Side-chain changes in a nanobody against thiosulfate sulfurtransferase PspE

The target is PspE from Bacteroidota, possibly a single domain of it: MQRLFLSLLFLMSVMTLRAQVYDLEPGIFLQMIEANPHAQVLDLRDPLEFEYRHIPGAVNIQPASVYFLEEVRNQLSASDTLYIYCRMGKSTKEVTQLLLDNGYRVIFNLRGGSVAWDAHLDKERRRKKR

The starting nanobody is: QVQLVESGGGLVQAGGSLRLSCAASGFTISDAYMHWYRQAPGKEREWVAAIQFDGGSAHYADSVKGRFTISRDNAKNTVYLQMNSLKPEDTAVYYCNVILLLPPRDVKSYWGQGTQVTVSA

Modelled complex:
Amino acid sequence: MQRLFLSLLFLMSVMTLRAQVYDLEPGIFLQMIEANPHAQVLDLRDPLEFEYRHIPGAVNIQPASVYFLEEVRNQLSASDTLYIYCRMGKSTKEVTQLLLDNGYRVIFNLRGGSVAWDAHLDKERRRKKR
Amino acid sequence: QVQLVESGGGLVQAGGSLRLSCAASGFTISDAYMHWYRQAPGKEREWVAAIQFDGGSAHYADSVKGRFTISRDNAKNTVYLQMNSLKPEDTAVYYCNVILLLPPRDVKSYWGQGTQVTVSA
Repeated sequence: MQRLFLSLLFLMSVMTLRAQVYDLEPGIFLQMIEANPHAQVLDLRDPLEFEYRHIPGAVNIQPASVYFLEEVRNQLSASDTLYIYCRMGKSTKEVTQLLLDNGYRVIFNLRGGSVAWDAHLDKERRRKKR
Repeated sequence: QVQLVESGGGLVQAGGSLRLSCAASGFTISDAYMHWYRQAPGKEREWVAAIQFDGGSAHYADSVKGRFTISRDNAKNTVYLQMNSLKPEDTAVYYCNVILLLPPRDVKSYWGQGTQVTVSA
């Protein structure tokens, strides 16, 4: 009986901790961040790209840094959803796996990266001027 | 098939209250990101409130904070928007929205047909 209860608790814990990665189109990415003012956004790009322009509230941490995981854990909670983006949306696979292996359960990747994001905002600006 | 049906709109005097309902089918709301939006005549659709699936954390636009409360009933698969201290500026069509996570990596957004709320001075 005790072994069955311990096994059930373990299975429930595994189910609730199962990690997932989803790709969000820029419009949905914006929608989710708007709807959660405490959204944790991780910018994986070069610091000069970040300084020039970035998603408001994003934290810039480069994956190539030997301190990457330490910096992420210091600034971004594993107990909450993590929104991530790079420049083109192609270089996040290894980073997302690293984060999943280190306790980040739900990761939202910006499909097409900051390039797609900027294009989306440009399109929305033109639509509103019409 | 995913479907959202809003109800509970109507005409109310300023200072009054309404409770909107969003009945969901085709998915379980405890697994989804649920939002309320509104669109006033001649204006862009604007976000009003959200409830996240993780622990039911609620977030609100500044214009409704303290007056509106989003909640859910998982047993009825329904999300609610309790609107108190209504103002004429709250007059709009109110829409329920869901963002679904579709394994392995996809995401979809669905909208209801909306319910009219009219607040008279």

The site on the target combines a strand running from Q20 to L24, a helical face made of I28, Q31, M32, E34 and A35, and the loop from N36 to H38. Target F108, R111 and K128 contribute from later in the chain. Numbering is sequential along each chain and follows no antibody scheme.

At the start, the nanobody's CDR3 lays I99 on the helix, L101 against target Y22 and F108, and R105 along the strand. Its Y33, W47 and H59 extend the contact over the helix and loop. All structures and outcomes here are computed, and none has been checked by experiment. Each design is made from and compared with the baseline, meaning the best design so far.

1. If L101→I is tested, it should come out behind the baseline. In CDR3, leucine rests against target Y22 and F108, whereas isoleucine keeps only Y22. Binder R105 also loses its backbone hydrogen bond, salt bridge and packing with target D23, although binder H35 gains contact with target A35. Moving the branch closer to the backbone probably spoils the fit against F108 and shifts the loop. Leucine stays.

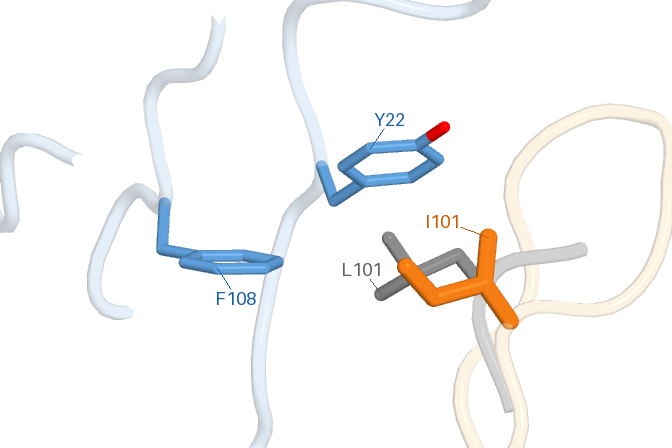
L101→I beside target Y22 and F108, with the old side chain in gray, the new one in orange and target residues in blue. In every panel, a dashed line is a polar contact in that particular model; the text goes by what most predictions agree on, which may be fewer bonds.

2. With R105→V, predicted binding suffers. This CDR3 arginine lies against target V21 and D23, holding D23 through both a salt bridge and a hydrogen bond between backbones. Valine only grazes the strand, and the salt bridge from binder D106 to target R111 disappears too. The loss of the backbone bond suggests that valine disturbs how the loop sits, beyond simply removing a charge.

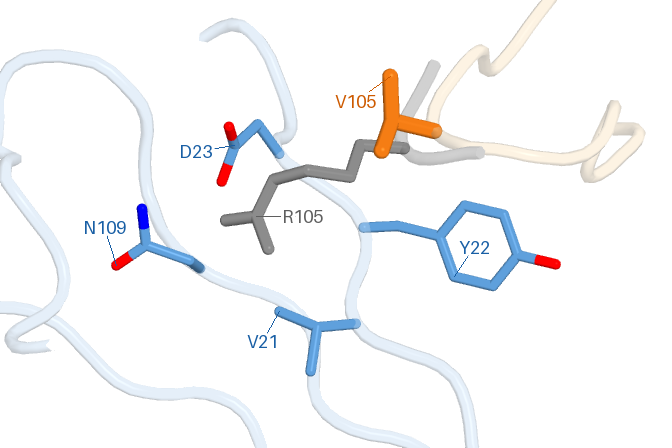
R105→V with target V21, Y22, D23 and N109.

3. For this binder, I99→F is predicted to hinder binding. Either side chain at this CDR3 position meets target I28, Q31 and M32, but with phenylalanine, binder V107 and S109 both lose their contact with I28. The larger ring may prop its neighbours away from the helix, so a change can keep its own contacts and still carry a cost.

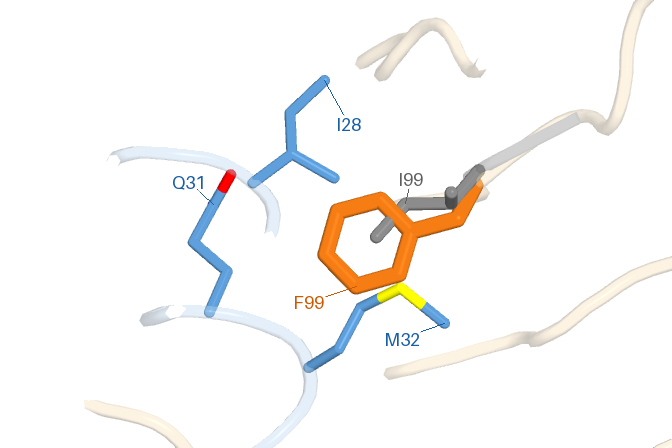
I99→F with target I28, Q31 and M32.

4. Q52→R + L101→D should fall far behind the baseline. Beforehand, Q52 in CDR2 only brushes target N36, while L101 sits against the target's Y22 and F108 rings. Afterwards, the nanobody cannot be placed reliably, so there are no new contacts to read. Burying a carboxylate against aromatic rings is a plausible penalty, but the effects of the two changes cannot be separated.

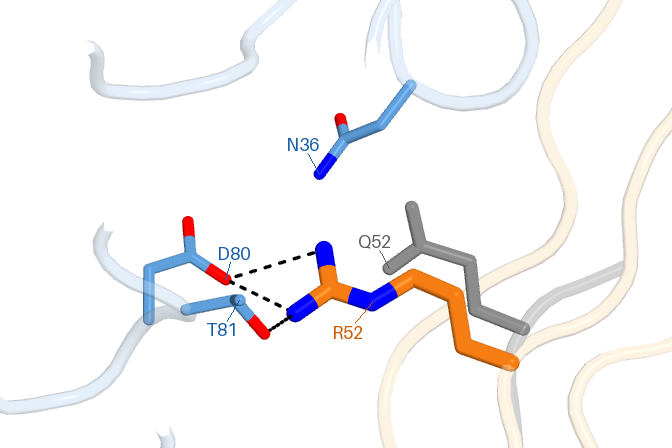
Q52→R with target N36, D80 and T81.

5. With H35→Y + N97→H, modelled binding is essentially unaffected. Tyrosine in CDR1 makes fuller contact with target A35 than H35 does, and histidine in CDR3 preserves the hydrogen bond that N97 makes to target Q31. Binder H59 also reaches A35. Against that, binder R105 and S109 lose their packing on target D23 and I28 respectively, and binder D106 loses its salt bridge. Gains and losses appear to cancel, and the pair is not kept.

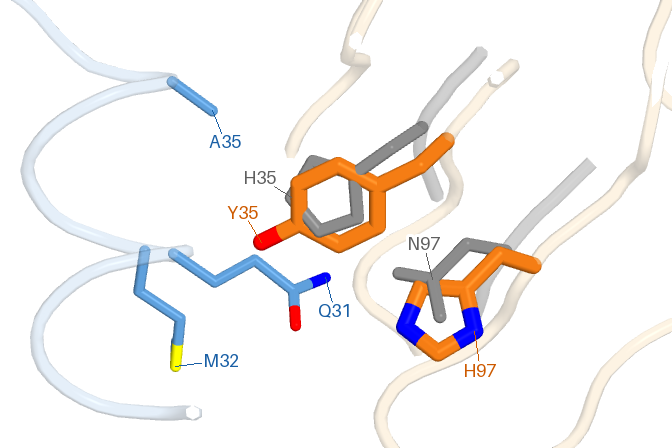
H35→Y + N97→H with target Q31, M32 and A35.

6. P104→L is expected to help binding. The CDR3 proline skims target V21 and Y22, while leucine makes no consistent contact with the target, and the salt bridge from binder D106 to target R111 is lost. These contacts do not explain the gain. One possibility is that removing proline's backbone constraint lets the loop settle more comfortably. This design becomes the baseline.

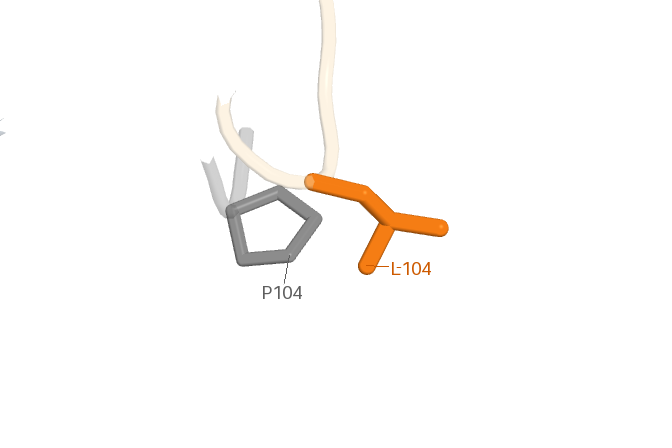
P104→L, with no target residue near enough to be drawn.

7. If S109→Y is tested, it should finish far behind the new baseline. There, this CDR3 serine nestles against target I28 and hydrogen-bonds to target Q31. With tyrosine, no dependable bound arrangement emerges. Both side chains carry a hydroxyl, but tyrosine holds it at the far end of a ring that probably has no room beside the helix.

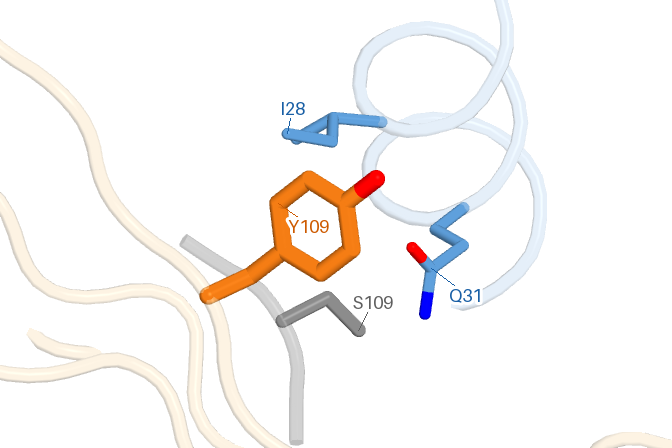
S109→Y with target I28 and Q31.

8. With S109→H, predicted binding suffers badly. Serine's contacts with target I28 and Q31 give way to a complex too uncertain to interpret. Histidine can form hydrogen bonds and is smaller than tyrosine, yet it remains much bulkier than serine. Together, the two designs suggest a tight size limit that polarity does not overcome.

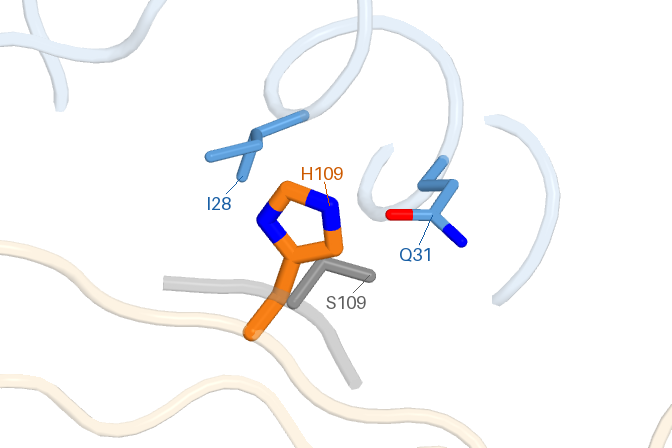
S109→H with target I28 and Q31.

9. For this binder, R105→K is computed to hinder binding. Lysine retains the positive charge but makes only glancing contact with target V21 and Y22, losing both the salt bridge and the backbone hydrogen bond to target D23. Charge alone therefore seems insufficient to hold this part of CDR3 against the strand.

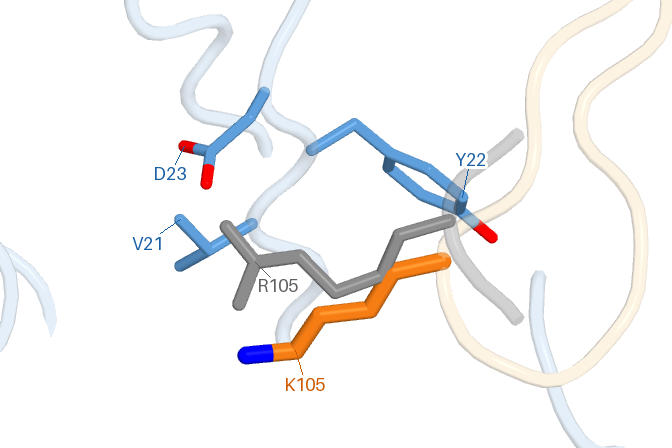
R105→K with target V21, Y22 and D23.

10. D106→N + S109→T should trail the baseline. At CDR3 position 106, aspartate has only marginal contact with target Y22, and asparagine is similarly peripheral to target Y22 and R111. Threonine gives up serine's close fit on target I28 and its hydrogen bond to Q31. Crowding by the added methyl would agree with the other changes at 109, although this pair does not isolate it.

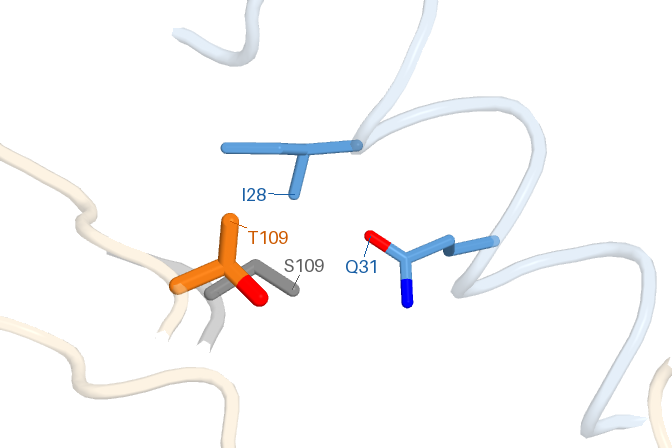
S109→T with target I28 and Q31.

11. With I99→W + D106→R, modelled binding drops sharply. The baseline has I99 seated on target I28, Q31 and M32 and D106 just reaching target Y22, whereas the new design has no trustworthy placement. Tryptophan may overfill the space at the helix, as phenylalanine seems to. Reversing the charge near target R111 could also contribute.

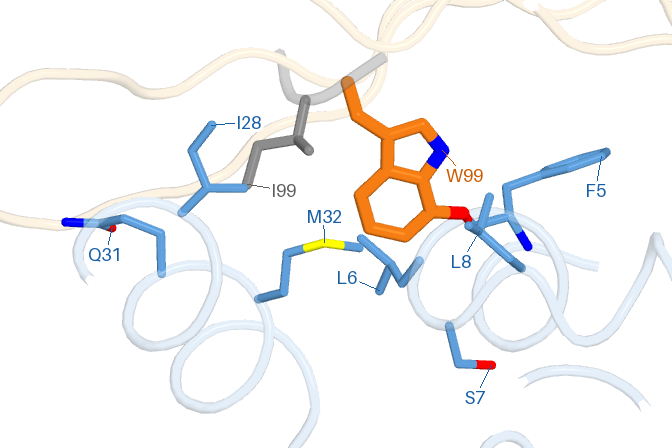
I99→W with target I28, Q31 and M32, along with F5 through L8.

12. V107→A is predicted to help binding. Valine in CDR3 touches target Y22, L24 and I28, and alanine retains only I28, so the contacts alone do not account for the improvement. A smaller, unbranched side chain may relieve crowding where the target's strand meets its helix. The change joins P104→L in the baseline.

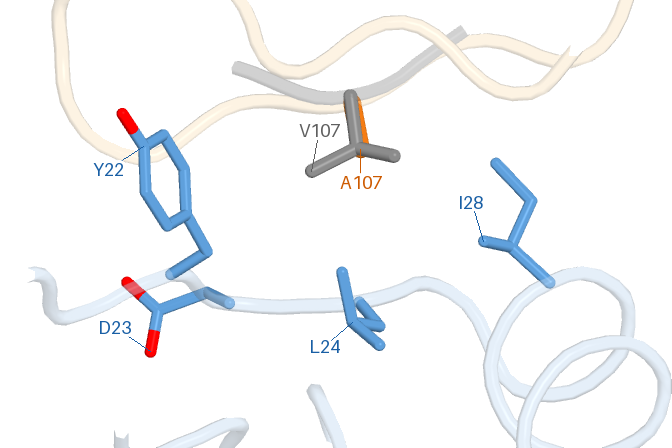
V107→A with target Y22, D23, L24 and I28.

13. If R105→Y is tested, it should land behind this baseline. Tyrosine preserves the backbone hydrogen bond to target D23 but loses arginine's salt bridge and its packing against target V21 and D23. The backbone bond is apparently not enough here, perhaps because the loop must accommodate a bulky ring that earns no contacts in return.

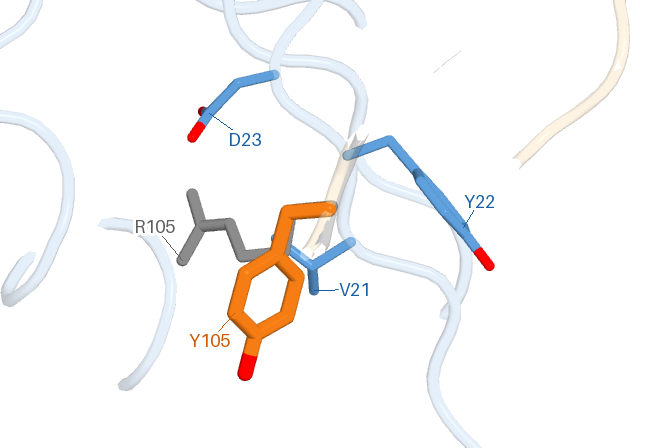
R105→Y with target V21, Y22 and D23.

14. With R105→G, predicted binding is about the same. Like tyrosine, glycine keeps only the backbone hydrogen bond to target D23, which implies that the salt bridge is dispensable. Glycine's flexibility and lack of bulk may let the backbones pair easily enough to offset the lost side-chain contacts. With no clear gain, arginine stays.

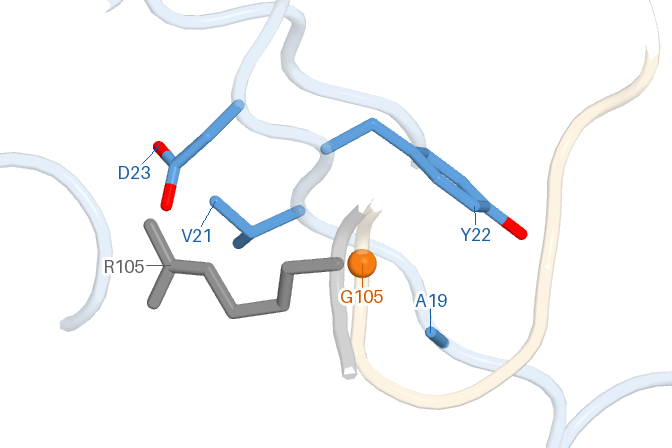
R105→G with target A19, V21, Y22 and D23.

15. For this binder, F53→P + D54→G is expected to help binding. In CDR2, F53 only brushes target Q20 and D54 has no lasting contact, and neither replacement engages the target steadily. The contacts offer no explanation. Proline and glycine often favor tight turns and might reshape the loop, but neither can be credited alone. Both are carried forward.

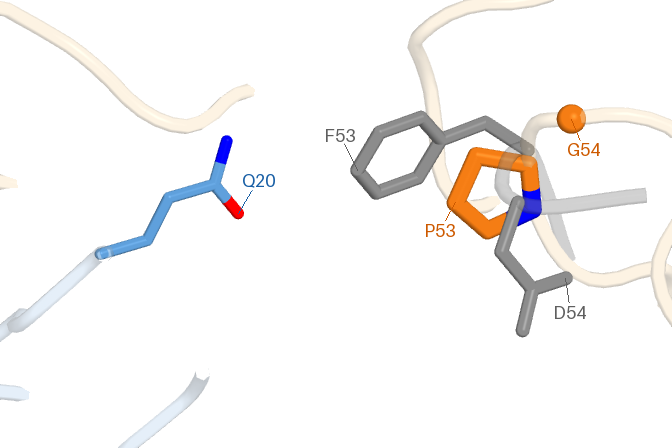
F53→P + D54→G with target Q20.

The best design overall carries F53→P + D54→G + P104→L + V107→A. It has a confidently modelled interface and is predicted to bind far better than the start. Its sequence is: QVQLVESGGGLVQAGGSLRLSCAASGFTISDAYMHWYRQAPGKEREWVAAIQPGGGSAHYADSVKGRFTISRDNAKNTVYLQMNSLKPEDTAVYYCNVILLLPLRDAKSYWGQGTQVTVSA

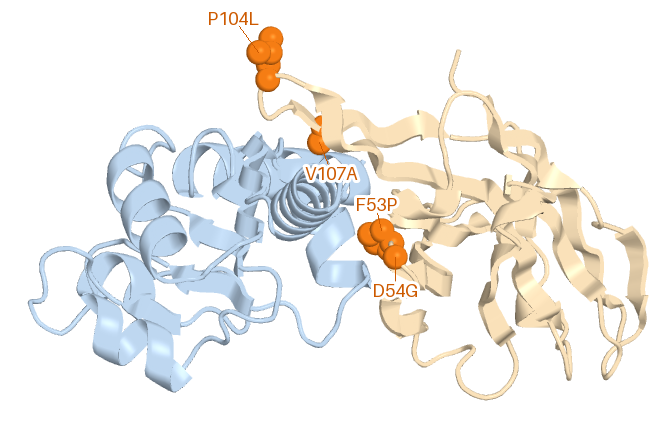
The whole final complex, with the target in pale blue, the binder in pale orange and side chains that differ from the start as orange spheres.

Against this target, the predictions favor moderately sized aliphatic side chains at the centre of the interface: binder I99 on target I28, Q31 and M32, and binder L101 on target Y22 and F108. Target Q31 takes polar partners, forming hydrogen bonds with binder Y37, N97 and S109 in the final model. Around this centre, binder Y33 covers target M32 and F108, binder W47 and A50 meet the end of the helix, and binder H59 lies on target N36 and P37. Binder E44 touches target K128, and binder D106 pairs with target R111, although a design can improve while losing that salt bridge.

Along the strand, the predictions favor a residue at binder position 105 that keeps the backbone bond to target D23 and fits comfortably. Arginine and glycine do about equally well, while valine, lysine and tyrosine do worse. Small side chains are preferred near target I28, with alanine at binder position 107 and serine at 109. Leucine at 104 and the proline–glycine pair at 53 and 54 are also favored, possibly through loop shape. The changes to avoid are aromatic rings at 99 or 109 and replacements for L101 that give up its contact with target F108.